Student: How does a binder grip a surface where acidic side chains and lysines mingle with exposed backbone and a few hydrophobic spots? The site is on UvsE, a UV damage repair endonuclease from Bacillota, and the binder is a nanobody.

Target: MSTNIKRRLVIENDEKNYTINDVLLISSKIGIPVVFDNLHHEINGDNSDIKEIILKCRKTWREKDGLQKIHYSQQAKGKKVGKHSDTIEPKTFLNFLKKIKGIDLDIMFEVKDKNISVEKIHDILKNKAHV

Starting nanobody: QVQLQESGGGLVQAGGSLRLSCAASGTTVGTISMGWYRQAPGKQREWVAGIYSSGSTNYADFVKGRFTISRDNAKNTVFLQMNSLKPEDTAVYYCNRLIPEEDIDSAPWGKGTQVTVSS

Predicted complex (target, then binder):
Amino acid sequence: MSTNIKRRLVIENDEKNYTINDVLLISSKIGIPVVFDNLHHEINGDNSDIKEIILKCRKTWREKDGLQKIHYSQQAKGKKVGKHSDTIEPKTFLNFLKKIKGIDLDIMFEVKDKNISVEKIHDILKNKAHV
Amino acid sequence: QVQLQESGGGLVQAGGSLRLSCAASGTTVGTISMGWYRQAPGKQREWVAGIYSSGSTNYADFVKGRFTISRDNAKNTVFLQMNSLKPEDTAVYYCNRLIPEEDIDSAPWGKGTQVTVSS
């Protein structure tokens, strides 16, 4: 059981104050790994190539930090800006995976039905290709 | 400096349509997330619609199905097509970058464009 991963200090872009570029700059000065959050970036960012962003974030993860992690969520339709969907819509997620193909990382779903979304995505990937 | 100019409001009968425009300078609307907001007399400013940097769209529950947000990157302009207007839609309408709910009151806003829907 790795408690060090759960207590590791990281920095993440947010939806209002700190863009991904802001936190990458902070990380370059203090050496803390960057976790990319896709929905925060979509709200408080731009349409830069997300694979390029994730590769820049990967450089902030040293061997002792473990495998790079990102946070993934989707906007709840009809709900306030930034509200996470209760579940992951697979087509949109598979399109995201295509954009970042070839990067070895952990994707942490930030949705209410966590296990259901993980299982749903695993079932789809079992019939296609590995993430 | 980013500048946003709302236009296209007016007086319309219930059931009618209007198309609002948000012309931008100092930013590229096709690369960021943009939103429409409104403020009726005596009410707080509220989110109406958003077009995300990805191109996906999201609408507040009260306007879903009647309004369509879009953008024209060549004109650097965001639009709100408003159909089947109701008197409850009467408000000043504003565009901005997409702003989370908790930040709406503290954000900078332009003059907006008045939409008045008569019964």

Tutor: Polar groups need partners to replace the water they lose, and nonpolar ones need a close fit. All structures and outcomes here are computed, not measured. Numbering runs sequentially along each chain, without an antibody scheme, and the baseline is the best design so far.

Student: Binder Y52 in CDR2 lies against target E42, I43 and Q75, hydrogen-bonding to Q75. In CDR3, L98 touches target V81 and P100 touches target E15. Is binding predicted to improve with Y52L, L98Y and P100S?

Tutor: No, it is far worse, with no reliable pose. With three simultaneous changes, none can be singled out.

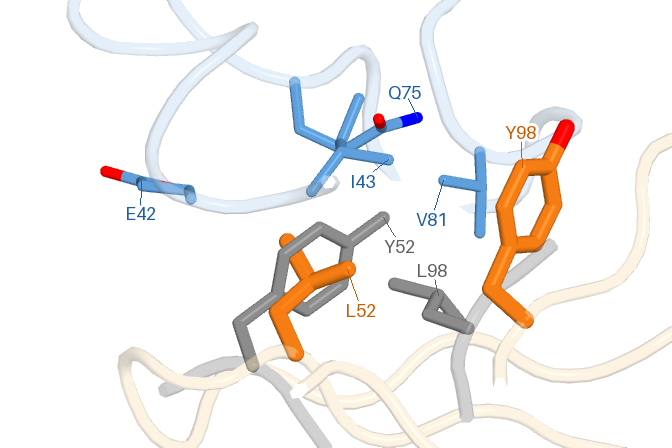
Y52L and L98Y near target E42, I43, Q75 and V81, with old side chains gray, new ones orange and target residues blue. Here and below, any dashes link polar atoms that lie close in one sampled model; the text counts only contacts that most of the models share.

Student: Binder D103 in CDR3 forms a salt bridge with target K16. Would you expect D103M to help engagement?

Tutor: Yes, it should help, and this becomes the baseline. Methionine rests against K16, as binder E102 now does, although binder D61 loses its salt bridge to target K79. Lysine's hydrocarbon stem may suit a nonpolar neighbor.

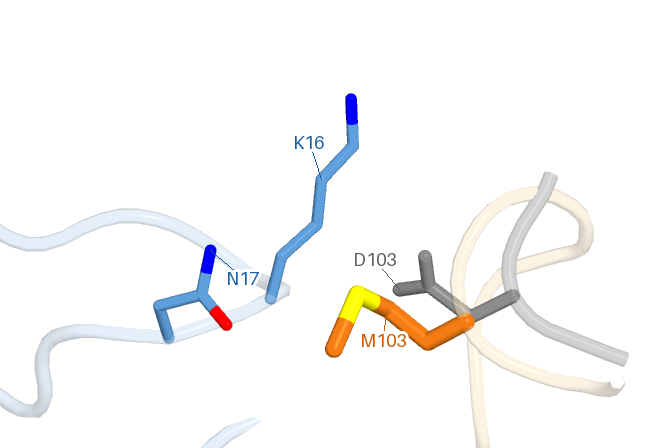
D103M near target K16 and N17.

Student: Would you expect Y52S, removing the ring beside target E42, I43 and Q75, to loosen the hold?

Tutor: Yes, greatly: no dependable pose is predicted. Serine keeps a hydroxyl but probably cannot reach Q75 or fill the space.

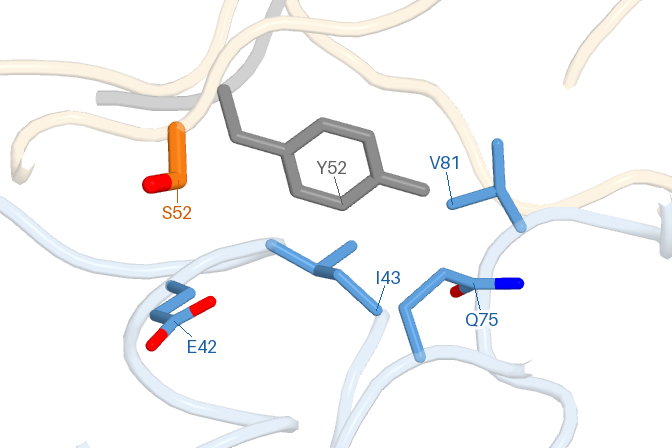
Y52S near target E42, I43 and Q75.

Student: Binder T28 has no steady contact, S53 grazes target E42, D46 and N47, and P100 now meets target E15, K16 and I43. Do T28D, S53P and P100W improve complementarity?

Tutor: No, predicted binding worsens sharply and the pose is uncertain. Tryptophan might crowd the site, or proline distort CDR2.

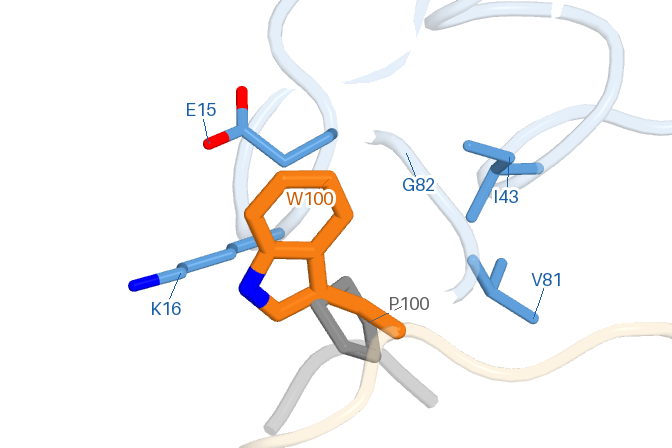
P100W near target E15, K16 and I43.

Student: In CDR2, binder S54 hydrogen-bonds to target E42, and N58 to the backbone of target G78 and K79. L98 contacts target V81. Is binding better with S54T, N58T and L98F?

Tutor: No, the prediction is far worse, without a trustworthy pose. Two hydrogen-bonding residues and a hydrophobic contact change together, so the cause is unresolved.

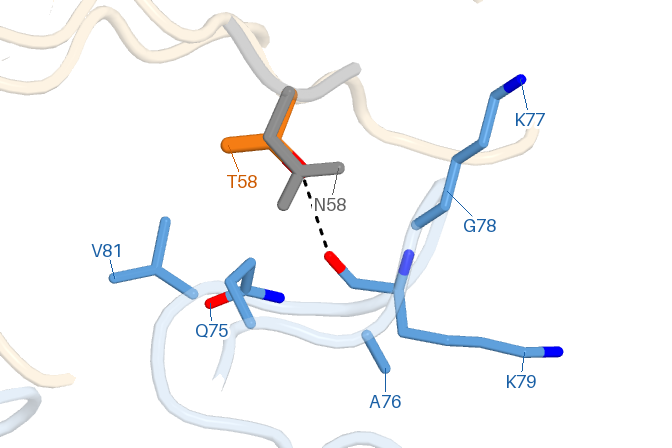
N58T near target Q75, G78 and K79.

Student: Would you expect Y52L alone to help against target E42, I43 and Q75?

Tutor: No, it should badly hinder engagement, and no convincing pose emerges. Since neither serine nor leucine substitutes, the site probably needs tyrosine's ring and far-reaching hydroxyl together.

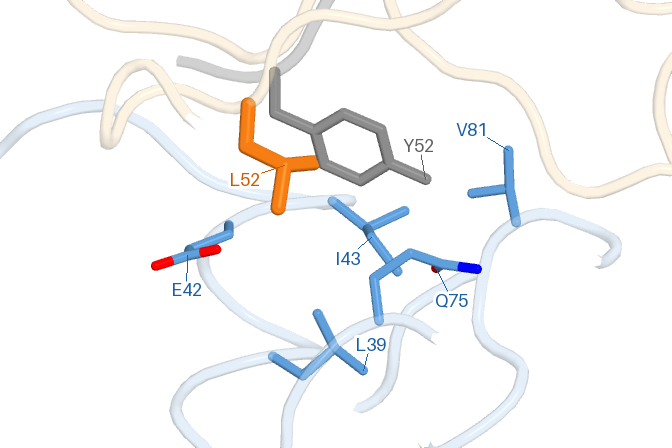
Y52L near target E42, I43 and Q75.

Student: Binder S53 skims target E42, D46 and N47, N58 bonds to target backbone, and L98 meets target V81. Would S53T, N58F and L98V loosen the hold?

Tutor: Yes, the modelled hold is far weaker, with no settled pose. Phenylalanine cannot make asparagine's hydrogen bonds, though the other changes may contribute.

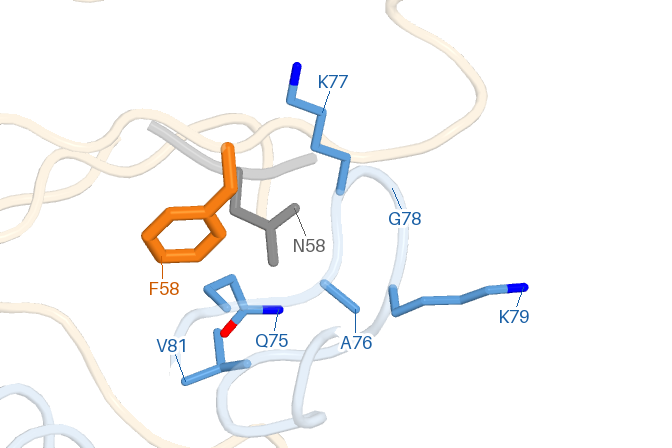
N58F near target Q75, G78 and K79.

Student: Binder E102 in CDR3 touches target K16 and pairs with target K80. Does E102D improve complementarity?

Tutor: No, predicted binding is about the same, so the baseline stays. The shorter acid pairs with K16 instead, apparently trading one salt bridge for another.

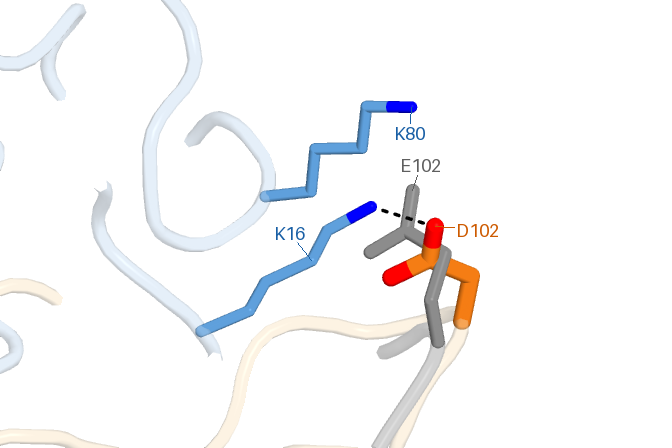
E102D near target K16 and K80.

Student: Binder P100 sits against target E15, K16 and I43. Is binding better with P100S alone?

Tutor: No, it is predicted to be worse. Serine only brushes those residues, and hydrogen bonds to target E42 shift from binder S54 to S33 and S53. Proline's ring probably supplies both packing and loop stiffness.

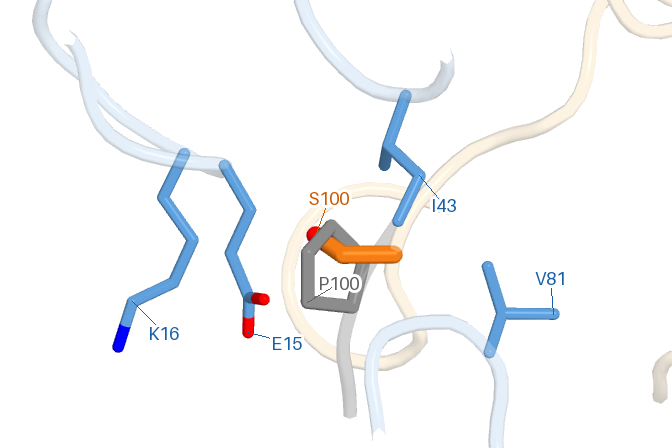
P100S near target E15, K16 and I43.

Student: Binder S54 bonds to target E42, Y59 grazes target G78, and E102 contacts target K16 and K80. Would you expect S54T, Y59Q and E102I to help?

Tutor: No, they should hinder engagement severely, and the pose is unreliable. Isoleucine cannot form a salt bridge, but its share of the loss is unknown.

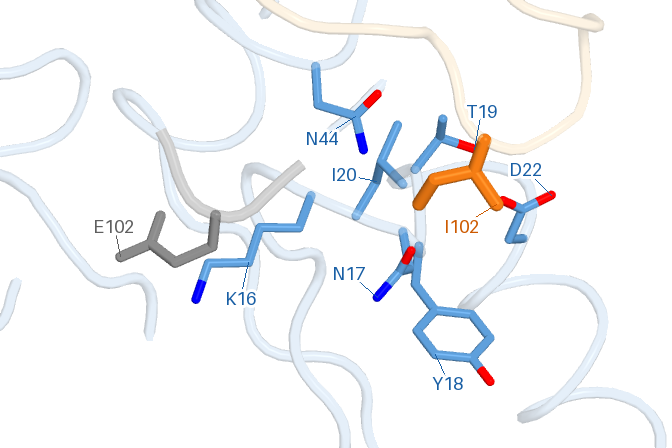
E102I laid onto the baseline's pose, near target K16, N17 and N44.

Student: In CDR3, binder I99 and D105 lack steady contacts, while E102 pairs with target K80. Would I99V, E102D and D105E loosen the hold?

Tutor: No, they are predicted to tighten it, and all three enter the baseline. D102 pairs with target K16, V99 grazes target V81, and E105 has no steady partner. Binder S53 gains a bond to target E42's backbone and packing against target D46, while P100 leaves target I43. E102D alone was neutral, so the other changes or the combination presumably matter.

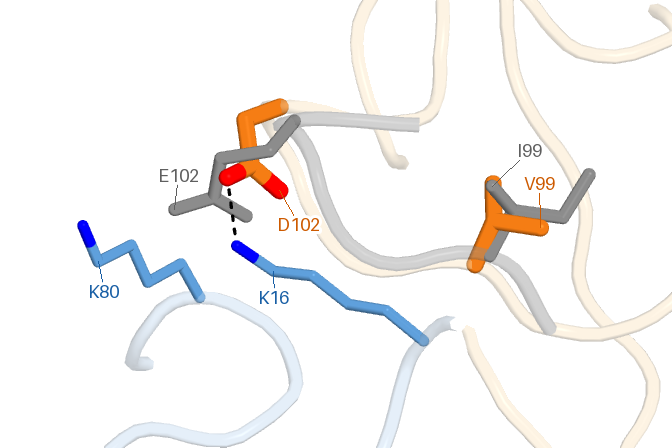
E102D and I99V, with target K16 and K80.

Student: Binder N58 still bonds to the backbone of target G78 and K79. Does N58F alone improve complementarity?

Tutor: No, modelled binding worsens greatly. The ring lies against target Q75 and V81, but those hydrogen bonds vanish, as do bonds from binder G30 to target N47 and binder S53 to target E42. Packing apparently cannot replace a polar partner for this backbone.

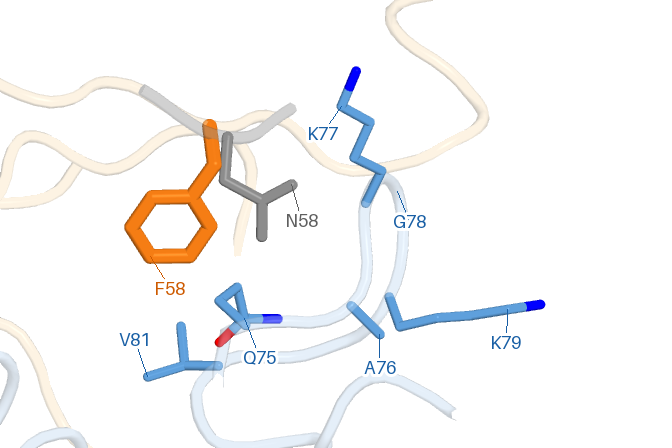
N58F near target Q75, G78, K79 and V81.

Student: Binder L98 rests on target V81. Is binding better with L98I?

Tutor: No, the prediction is far worse. Isoleucine still touches V81, so the contacts do not explain it. Branching nearer the backbone may disturb CDR3.

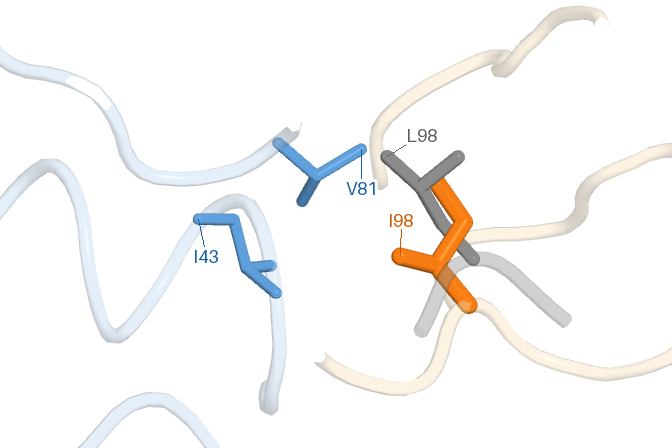
L98I near target I43 and V81.

Student: Binder G30's backbone, in CDR1, bonds to target N47. S53 bonds to the backbone of target E42 and D46, and R97 brushes target K16 and N44. Would you expect G30D, S53T and R97T to help?

Tutor: No, engagement should suffer heavily, and no credible pose remains. A new acid near target D46 might be repelled, but no change is isolated.

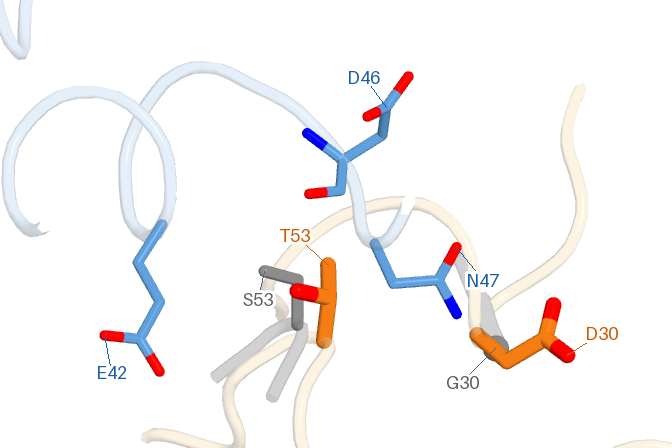
S53T and G30D laid onto the baseline's pose, near target E42, D46 and N47.

Student: Would S53P alone, at that contact with target E42, D46 and N47, loosen the hold?

Tutor: Yes, drastically in the prediction, leaving the pose undetermined. Proline has neither a hydroxyl nor a backbone NH, so it probably forfeits serine's hydrogen bonds.

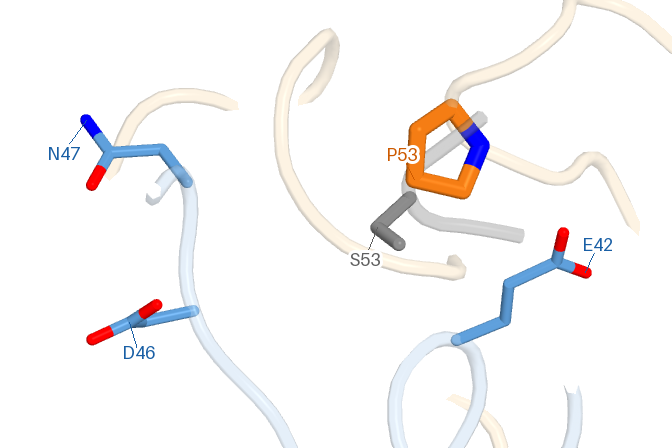
S53P near target E42, D46 and N47.

Student: Binder S33 in CDR1 hydrogen-bonds to target E42's backbone. Does S33N improve complementarity?

Tutor: No, computed binding falls steeply, with no reliable pose. Asparagine can also hydrogen-bond, but may be too large here.

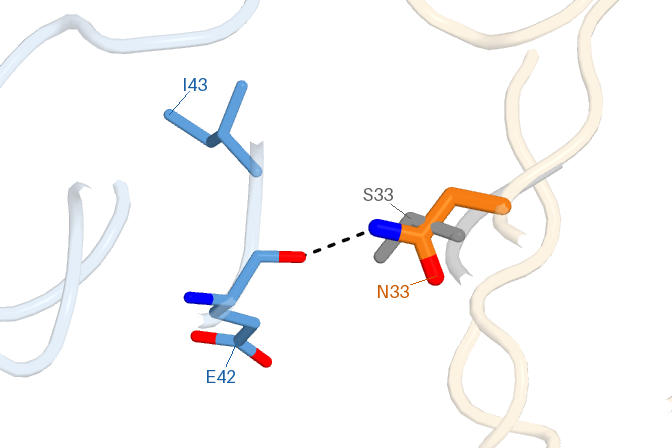
S33N near target E42 and I43.

Student: Binder P100 now packs against target E15 alone. Is binding better with P100R?

Tutor: No, it is predicted to be far worse. Arginine forms a salt bridge with E15, but binder G30 and T31 lose their backbone bonds to target N47, and Y52 leaves target I43. As with serine, contacts shift elsewhere, suggesting that proline helps seat the binder.

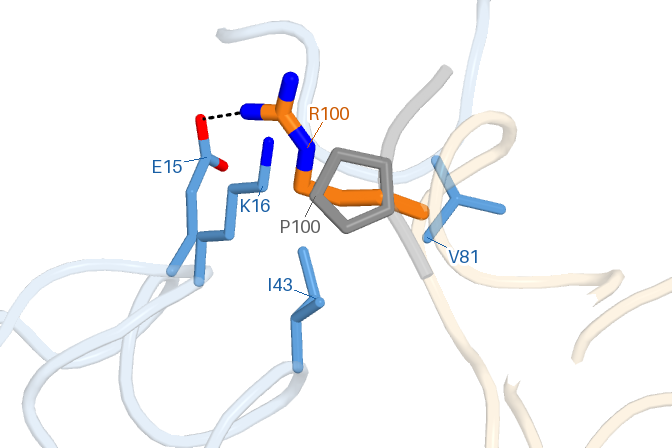
P100R near target E15, K16 and I43.

Student: Binder A107 in CDR3 has no steady target contact. Would you expect A107L to help?

Tutor: Yes, it should help, and it is kept. Leucine has no steady target contact either, so any explanation is indirect: perhaps it steadies the loop.

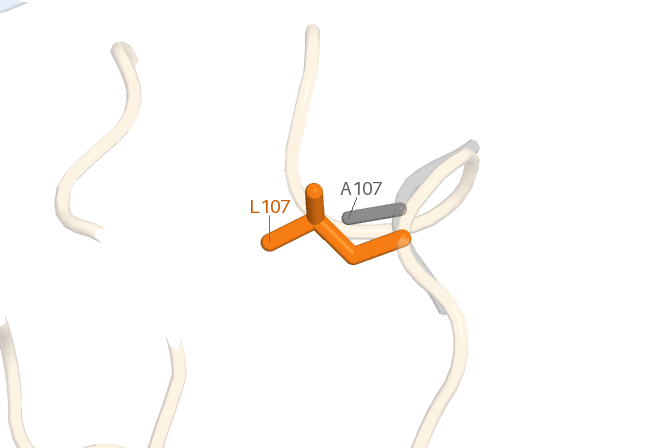
A107L, with no target residue close enough to draw.

Student: Which design is best overall, and what does this target want?

Tutor: The best carries I99V, E102D, D103M, D105E and A107L, all in CDR3. Its interface is confidently modelled, and it is predicted to bind far better than the start.

Final nanobody: QVQLQESGGGLVQAGGSLRLSCAASGTTVGTISMGWYRQAPGKQREWVAGIYSSGSTNYADFVKGRFTISRDNAKNTVFLQMNSLKPEDTAVYYCNRLVPEDMIESLPWGKGTQVTVSS

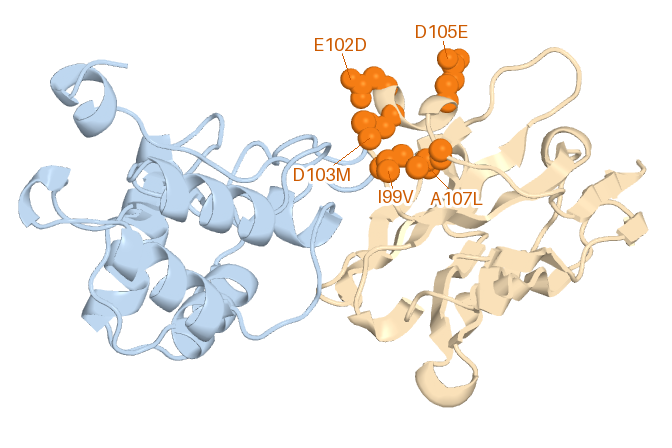
The final complex, with the target pale blue, the binder pale orange and changed side chains as orange spheres.

Tutor: The predictions favor tyrosine at binder 52 against target E42, I43 and Q75, and small serines at binder 33 and 53 to bond with the backbone around target E42. Binder S54 also bonds to E42, while G30 and T31 hold target N47 through their backbones, though these three are never changed alone. Binder 58 wants asparagine for the backbone of target G78 and K79, 98 wants leucine against target V81, and 100 wants proline by target E15. Target K16 suits methionine at binder 103, with either acid tolerated at 102.

The predictions argue against shrinking binder Y52, enlarging S33, putting proline at 53, swapping leucine for isoleucine at 98, or gaining one contact at the expense of backbone hydrogen bonds. The room for improvement appears to lie in CDR3, including positions with little direct contact.